A nanobody against an MTH938/NDUFAF3 family protein

The target is an MTH938/NDUFAF3 family protein from Fangia hongkongensis, possibly one domain of it. The binder is a 126-residue nanobody.

Target sequence: MNLELEQPDSNIYIKHFENGKIAFPQHESSKNVIFDREKIIVPDWSVSKITCLNEENIKALIHPKYEIVLLGTGNSLIIPPKEILHAFAKIGKSLDFMNSNAACRTFNLLAHDEREVIAAIIV

Starting nanobody: EVQLVESGGGLVQPGGSLRLSCAASGRTSSIHSMAWFRQAPGQEREFVAGITWLLGRTLYADSVRGRFTNSRDNSKNTLYLQMNSLRAEDTAVYYCAAGSEFGYFALLDRENYNYWGQGTLVTVSS

Predicted structure:
């Protein structure tokens, strides 16, 4: 915790999420994406449907460094497969799923608070 | 349509306690989360405490952790906020909010809530 209360030093935050695009400070994309506070980790996440999530395509999300894992399920809330929820539970984590707009706003709030957050967003 | 009615606000001295209630009525089957937000004069509405109905998980803002307790009566669709060790900075209008998102950290964002009460005033002053 920085007692001087300076703005969090974050290379990645969402400037806006609209019109089928996600905008970062120096980058904009219409592709599904995984990112944390420092970098875009998977710039073209090959998951087209939440129901197709599996252990291979969530591999980046289960890394021990992340305290919080967000999933944006697209324009509406879609509940992930129970196998995926169980996979996170087995390693002591919760997958926080919500519609993609909500996930973007939540990511910014958590990143501003300097939390160790990763997000996977369906755009 | 869901309606939320807060009660329990009032004037209290520093160190005192209050208990807020929020009764939900109407089509409450669509509610998956409920939370308390507060707004002090000249400030933006800020998160206080929230709970997901499915998992019973409670999230607290750092400024109230250890002093406030959030709880829910499933049989009455009522959310409670027990506020202990109150301080002057707790003075605000407290709002109850309800939404359909499941995410634990989604509780933090006021834009995730579809329904809001009219608020109840809590004043902490000597």
């Amino acid at each position: 915790m920085n007692l001087e209360l300076e703005q969090p030093d974050s290379n990645i935050y969402i400037k806006h999420f609209e019109n089928g695009k996600i905008a970062f400070p120096q980058h904009e994309s219409s592709k599904n994406v995984i990112f944390d506070r420092e970098k875009i980790i998977v710039p073209d996440w090959s998951v087209s449907k939440i129901t197709c999530l599996n252990e291979e395509n969530i591999k980046a999300l289960i890394h021990p460094k992340y305290e919080i894992v967000l999933l944006g399920t697209g324009n509406s809330l879609i509940i992930p497969p129970k196998e995926i929820l169980h996979a996170f539970a087995k390693i002591g984590k919760s997958l926080d799923f919500m519609n993609s707009n909500a996930a973007c706003r939540t990511f910014n709030l958590l990143a501003h608070d300097e939390r160790e957050v990763i997000a996977a967003i369906i755009v | 349509e869901v309606q939320l009615v807060e009660s329990g606000g009032g004037l209290v001295q520093p160190g005192g306690s209050l208990r807020l209630s929020c009764a939900a009525s109407g089509r409450t089957s669509s509610i998956h989360s409920m939370a308390w937000f507060r707004q002090a004069p000249g400030q933006e509405r800020e998160f206080v405490a929230g709970i997901t109905w499915l998992l019973g998980r409670t999230l607290y803002a750092d400024s109230v952790r250890g002093r406030f307790t959030n709880s829910r009566d499933n049989s009455k669709n009522t959310l409670y906020l027990q506020m202990n060790s109150l301080r002057a900075e707790d003075t605000a209008v407290y709002y109850c909010a309800a939404g359909s998102e499941f995410g634990y950290f989604a509780l933090l964002d006021r834009e995730n809530y579809n329904y809001w009460g009219q608020g109840t005033l809590v004043t902490v002053s000597s």

The target's site spans strand residues I68 and D96 to M98, loop residues including L77, I79 and S94, and a helical stretch from A102 to L110. Numbering is sequential along each chain, not by an antibody scheme. Edited positions always belong to the binder, and those from 100 to 112 lie in its CDR3 loop. All structures and binding effects here are computed, not measured.

1. F to M at position 102 comes with G to I at 103. F102 rests on target L77, while G103 grazes target D96 and F97. These edits produce much weaker predicted binding than the start, with no reliable pose. Isoleucine may crowd a loop that needs glycine's small size, though methionine could also be responsible.

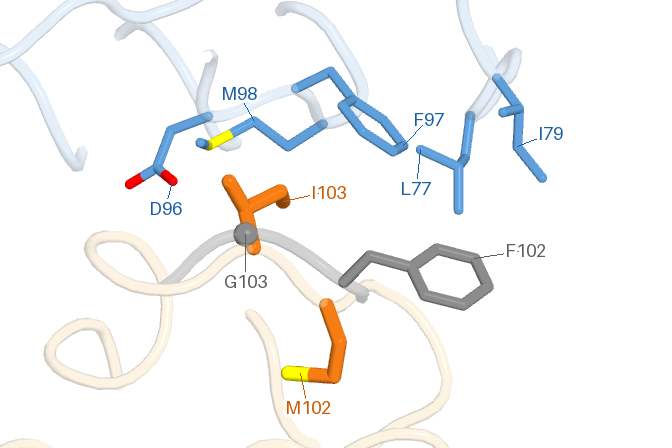
F to M at 102 and G to I at 103, overlaid on the earlier pose near target L77, D96 and F97, with old side chains gray, new ones orange and target residues blue. These views use one predicted model apiece and draw its polar contacts as dashes; the text counts only contacts that most of the models share.

2. Y to V at position 104 accompanies L to F at 108. Y104 hydrogen-bonds through its backbone to target D96, and L108 brushes target L109 and L110. The variant is a weaker predicted binder than the start, and its placement is uncertain. Branched valine might disfavor the backbone shape that reaches D96.

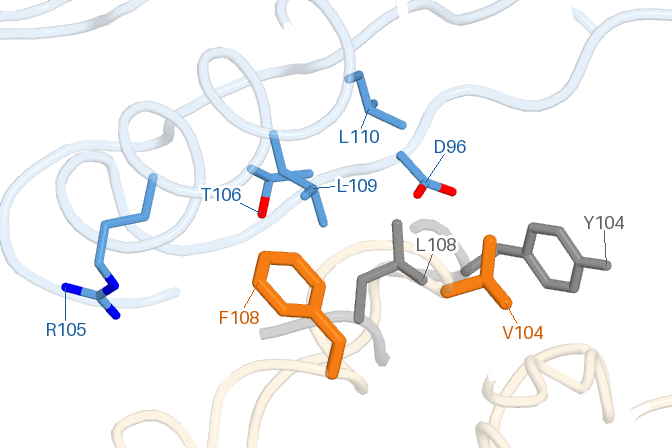
Y to V at 104 and L to F at 108, with target D96, L109 and L110.

3. The edits are R to K at position 57 in CDR2, G to I at 103, F to W at 105 and N to G at 112. R57 hydrogen-bonds to target S94, G103 skims the strand, and N112 hydrogen-bonds to target R105. F105 packs against target I68, D96 and L110, with a backbone bond to D96. Next to the start, this design is predicted to bind far worse. No dependable pose emerges, and added bulk or lost hydrogen bonds could be why.

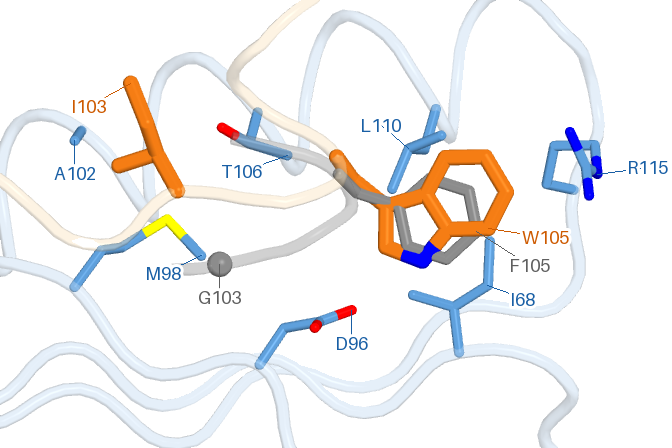
F to W at 105 and G to I at 103, with target I68, D96 and L110.

4. E to R at position 101 joins Y to F at 104, replacing residues that hydrogen-bond to target N99 and D96, respectively. Introducing them lowers predicted affinity and leaves the pose unresolved. Phenylalanine can still make a backbone bond, so the charge reversal, in the vicinity of target R105, is a plausible suspect.

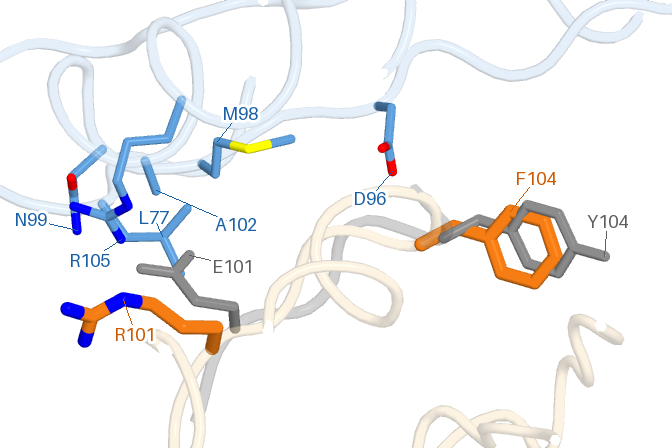
E to R at 101 and Y to F at 104, with target D96, N99 and R105.

5. The edits are E to L at position 101, F to I at 102, L to S at 108 and D to V at 109. E101 bonds to target N99, F102 rests on target L77, L108 grazes the helix, and D109 packs against target L109 and R105, forming a salt bridge with the latter. Against the target, this design performs better in prediction, becoming the best design so far with all four edits kept.

The pose shifts. I102 packs against target L77, I79 and F97 and forms a backbone-to-backbone hydrogen bond with F97. V109 retains the contact with target L109, while L101 touches only lightly and S108 has no steady partner. Binder H32 gains target L77, A106 gains a backbone bond to target D96, and N112 bonds to target T106, although F105 loses target L110. A better hydrophobic and backbone fit seems to outweigh the lost salt bridge, but no edit can take sole credit.

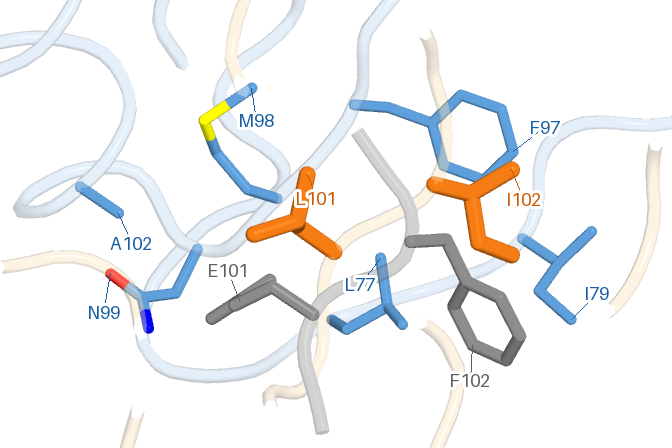
F to I at 102 and E to L at 101, with target L77, I79, F97 and N99.

6. I to L at position 102 comes with E to Q at 111. I102 sits against target L77, I79 and F97, while E111 packs against target R105 and bonds to it through the backbone. Predicted affinity drops sharply from the best design so far, with no trustworthy pose. Leucine branches differently from isoleucine and may fit the patch poorly, though its effect is not isolated.

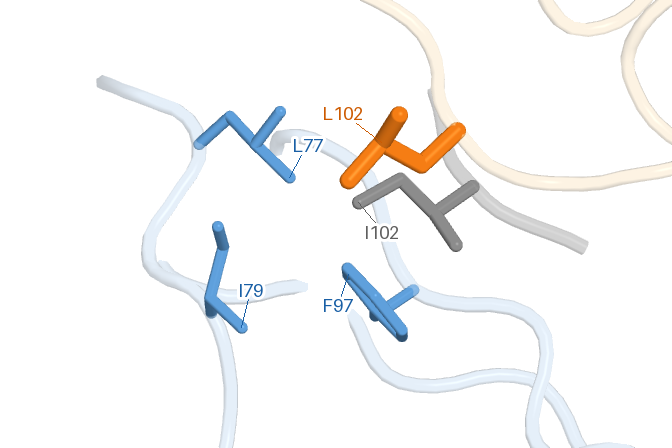
I to L at 102, with target L77, I79 and F97.

7. H to R at position 32 in CDR1 accompanies F to L at 105. H32 lies against target L77, and F105 against target I68 and D96. The result is much weaker predicted binding, without a settled pose. Both edits remove a flat ring, which may cost packing.

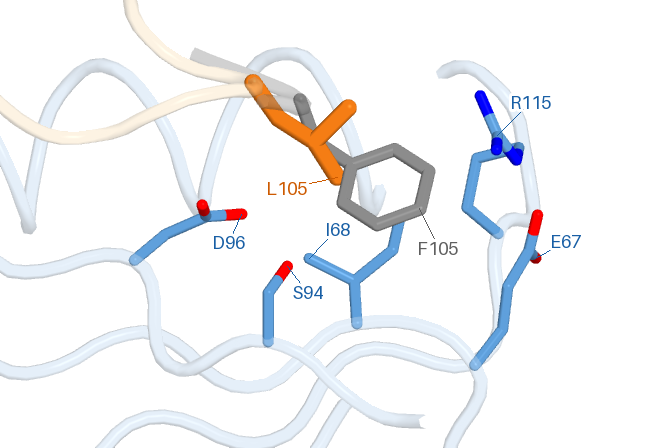
F to L at 105, with target I68, D96 and R115.

8. The edits are I to Y at position 102, G to I at 103, Y to I at 104 and V to I at 109. The first three old residues line target L95 to F97, and V109 touches target L109. This is a far weaker predicted binder than the best design so far, and cannot be placed reliably. Extra bulk at 102 and 103 may push the loop off the strand.

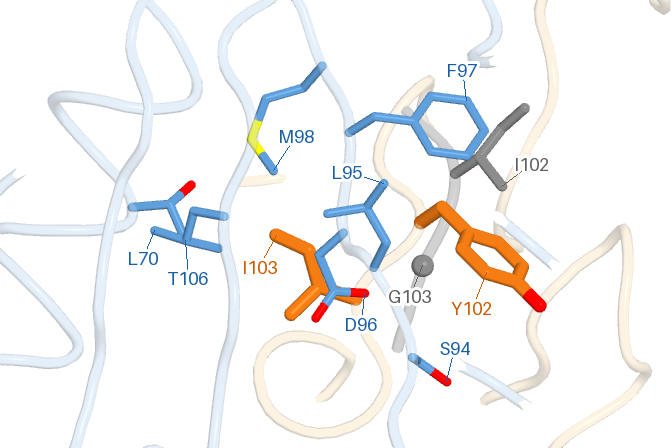
I to Y at 102 and G to I at 103, with target L95, D96 and F97.

9. The edits are H to F at position 32, F to P at 105, A to G at 106 and R to P at 110. H32 meets target L77, F105 and A106 bond to target D96 and pack against target I68 and M98, respectively, and R110 has no steady partner. Next to the best design so far, modelled binding is far worse and the pose is uncertain. Proline lacks a backbone NH and restricts the chain, so it may disrupt bonding to D96.

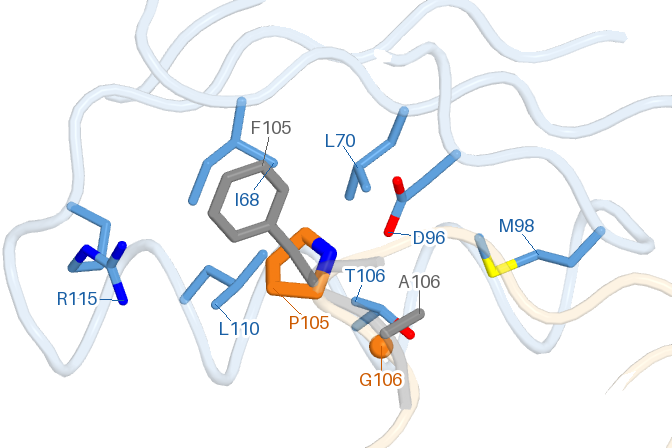
F to P at 105 and A to G at 106, overlaid on the earlier pose near target I68, D96 and M98.

10. Y to R at position 104 joins E to G at 111. Their backbones bond to target D96 and R105, respectively, and E111 also packs against R105. Introducing these edits greatly increases predicted affinity, and both carry forward in the new best design so far. The backbone bonds persist, and V109 now packs against target R105. Arginine may complement the charge of D96, though no salt bridge appears, and glycine may let the loop settle against the helix. The contacts do not fully explain so large a gain.

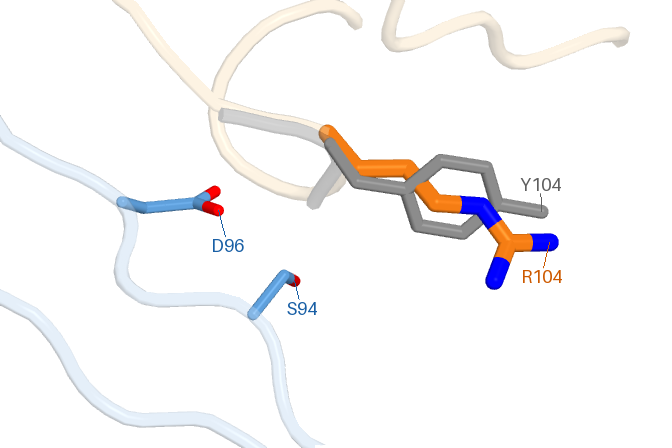
Y to R at 104, with target S94 and D96.

11. The edits are S to N at position 100, F to I at 105, V to K at 109 and N to S at 112. S100 grazes target L77 and M98, F105 covers target I68, V109 packs against target R105, T106 and L109, and N112 bonds to R105 and T106. This design performs far worse in prediction than the best design so far, with no credible pose. Lysine beside target R105 may be repelled, and serine may be too short to replace asparagine.

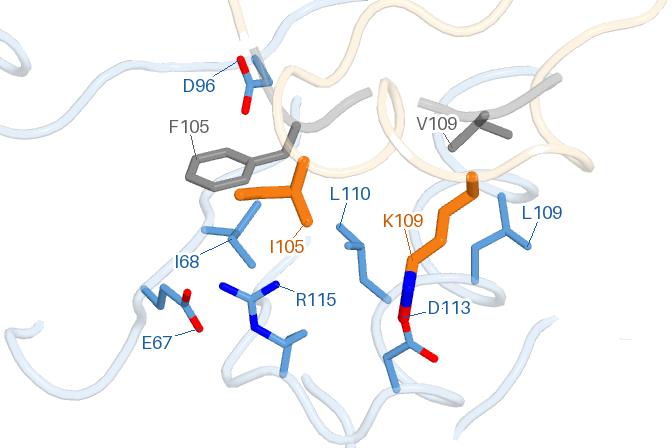
F to I at 105 and V to K at 109, with target I68, D96 and L109.

12. The edits are L to I at position 54 in CDR2, S to R at 100, R to Q at 104 and F to G at 105. L54 touches target I79, S100 skims target L77, and R104 and F105 bond to target D96. Predicted affinity falls steeply, and the pose is unresolved. Removing the ring at 105 probably leaves target I68 uncovered.

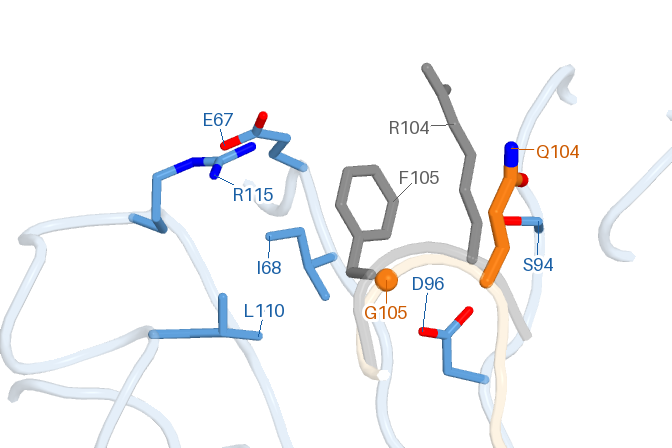
F to G at 105 and R to Q at 104, overlaid on the earlier pose near target I68 and D96.

13. The edits are R to Y at position 57, S to L at 100, R to Y at 104 and G to D at 111. R57 rests on target S94, S100 barely meets the target, and R104 and G111 bond to target D96 and R105. They produce much weaker predicted binding and no firm placement. Restoring tyrosine and an acidic residue may undo the gain of design 10, although the other edits cloud that reading.

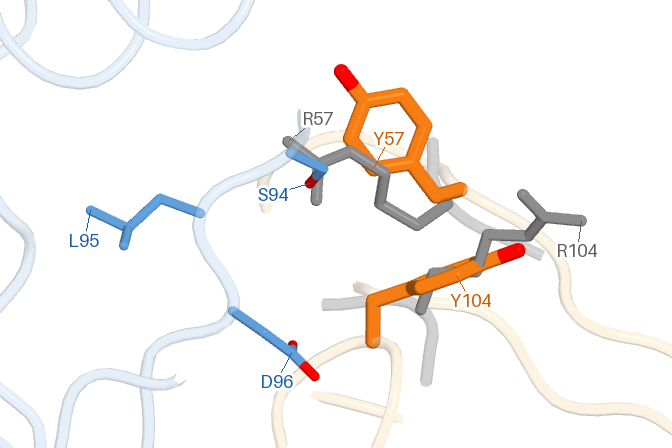
R to Y at 57 and R to Y at 104, with target S94, L95 and D96.

14. R to S at position 104 comes with F to R at 105. Both old residues bond to target D96, and F105 also covers target I68. The variant is a much weaker predicted binder, lacking a reliable pose. Moving the positive charge one place along plausibly suits hydrophobic I68 poorly.

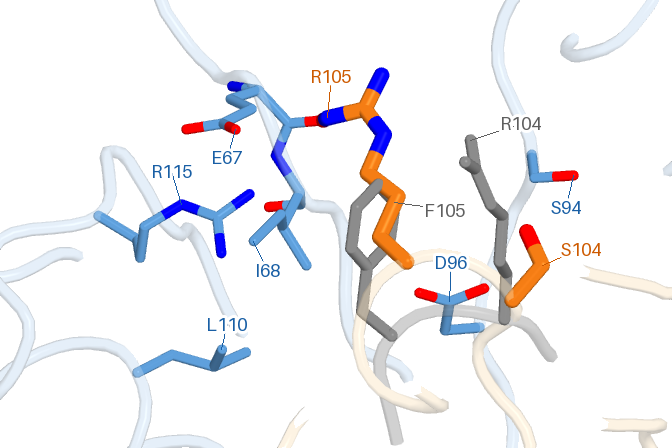
R to S at 104 and F to R at 105, with target I68, D96 and R115.

15. The edits are R to Y at position 57, I to Y at 102, G to M at 103 and A to Q at 106. The old residues touch target S94, the patch around F97, L95 and M98, respectively. Next to the best design so far, this one is expected to bind far worse. Its pose is uncertain, but larger side chains along the strand suggest crowding.

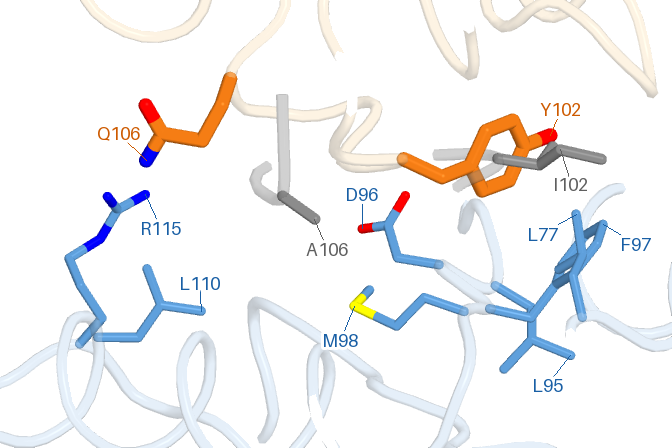
I to Y at 102 and A to Q at 106, with target L77, F97 and M98.

16. S to P at position 100 accompanies F to M at 105. S100 brushes target L77 and M98, while F105 packs against target I68 and D96. Introducing them greatly reduces predicted affinity and gives no convincing pose. Flexible methionine may substitute poorly for a ring, or proline may distort the loop.

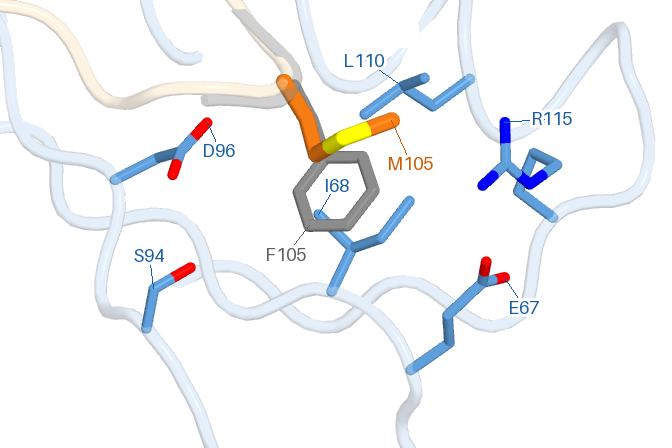
F to M at 105, overlaid on the earlier pose near target I68 and D96.

17. L to R at position 54 joins R to K at 57. L54 packs against target I79, and R57 against target S94. The design performs far worse in prediction than the best design so far. R54 still reaches I79, but K57 only grazes S94, and V109 loses its packing against target R105. A charge beside hydrophobic I79 and a looser contact at S94 may both contribute.

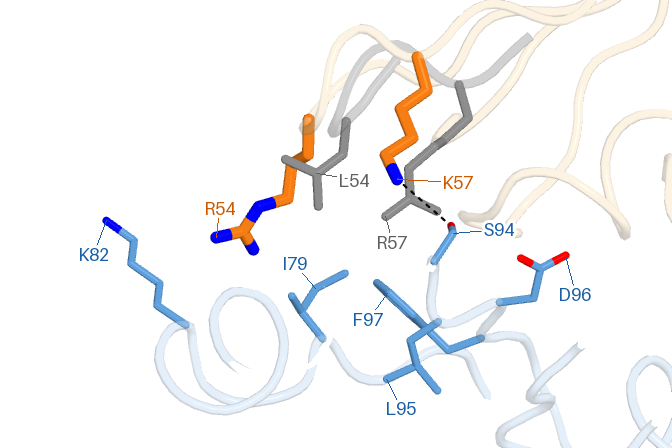
L to R at 54 and R to K at 57, with target I79, K82 and S94.

18. A to K at position 106 comes with G to D at 111. A106 packs against target M98 and bonds to D96, while G111 bonds to target R105. Predicted affinity goes far down, and no dependable pose is found. Lysine may be too long and polar beside M98, and aspartate may restrict the backbone.

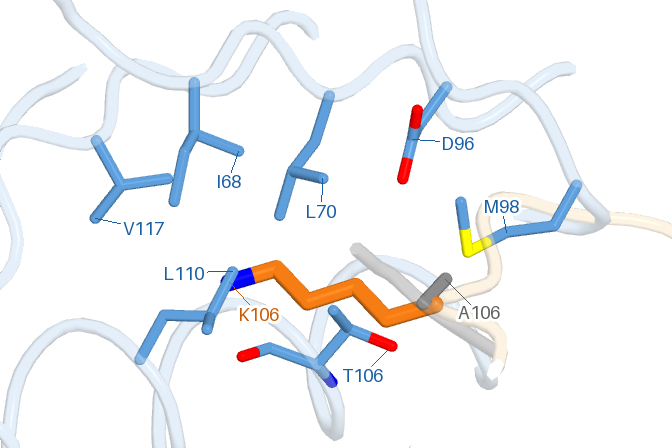
A to K at 106, overlaid on the earlier pose near target D96, M98 and T106.

The overall best is design 10, which has a confidently modelled interface and is predicted to bind far better than the start. It carries L101, I102, R104, S108, V109 and G111.

Final nanobody: EVQLVESGGGLVQPGGSLRLSCAASGRTSSIHSMAWFRQAPGQEREFVAGITWLLGRTLYADSVRGRFTNSRDNSKNTLYLQMNSLRAEDTAVYYCAAGSLIGRFALSVRGNYNYWGQGTLVTVSS

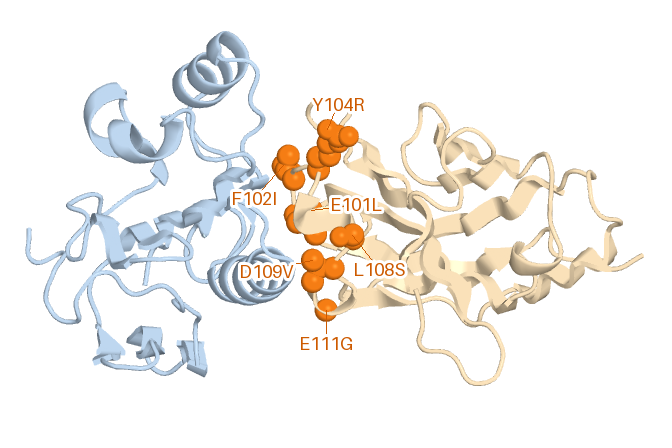
The final complex, with the target pale blue, the binder pale orange and side chains that differ from the start as orange spheres.

The predictions favor a CDR3 whose backbone hydrogen-bonds to target D96 and F97, with hydrophobic packing alongside. On the binder, that means isoleucine at 102 for target L77, I79 and F97, glycine at 103, phenylalanine at 105 for target I68, and small alanine at 106 for target M98. Arginine at 104 and glycine at 111 are favored as a pair. The target's helix suits compact, nonpolar valine at 109 and hydrogen-bonding asparagine at 112, and the starting salt bridges to target R105 appear dispensable. Binder H32, L54 and R57 support the interface at target L77, I79 and S94.

The predictions disfavor added bulk at 103 or 106, any tested replacement of F105, prolines in CDR3, and charges against hydrophobic patches. Every design combines edits, so these preferences are inferences rather than isolated effects.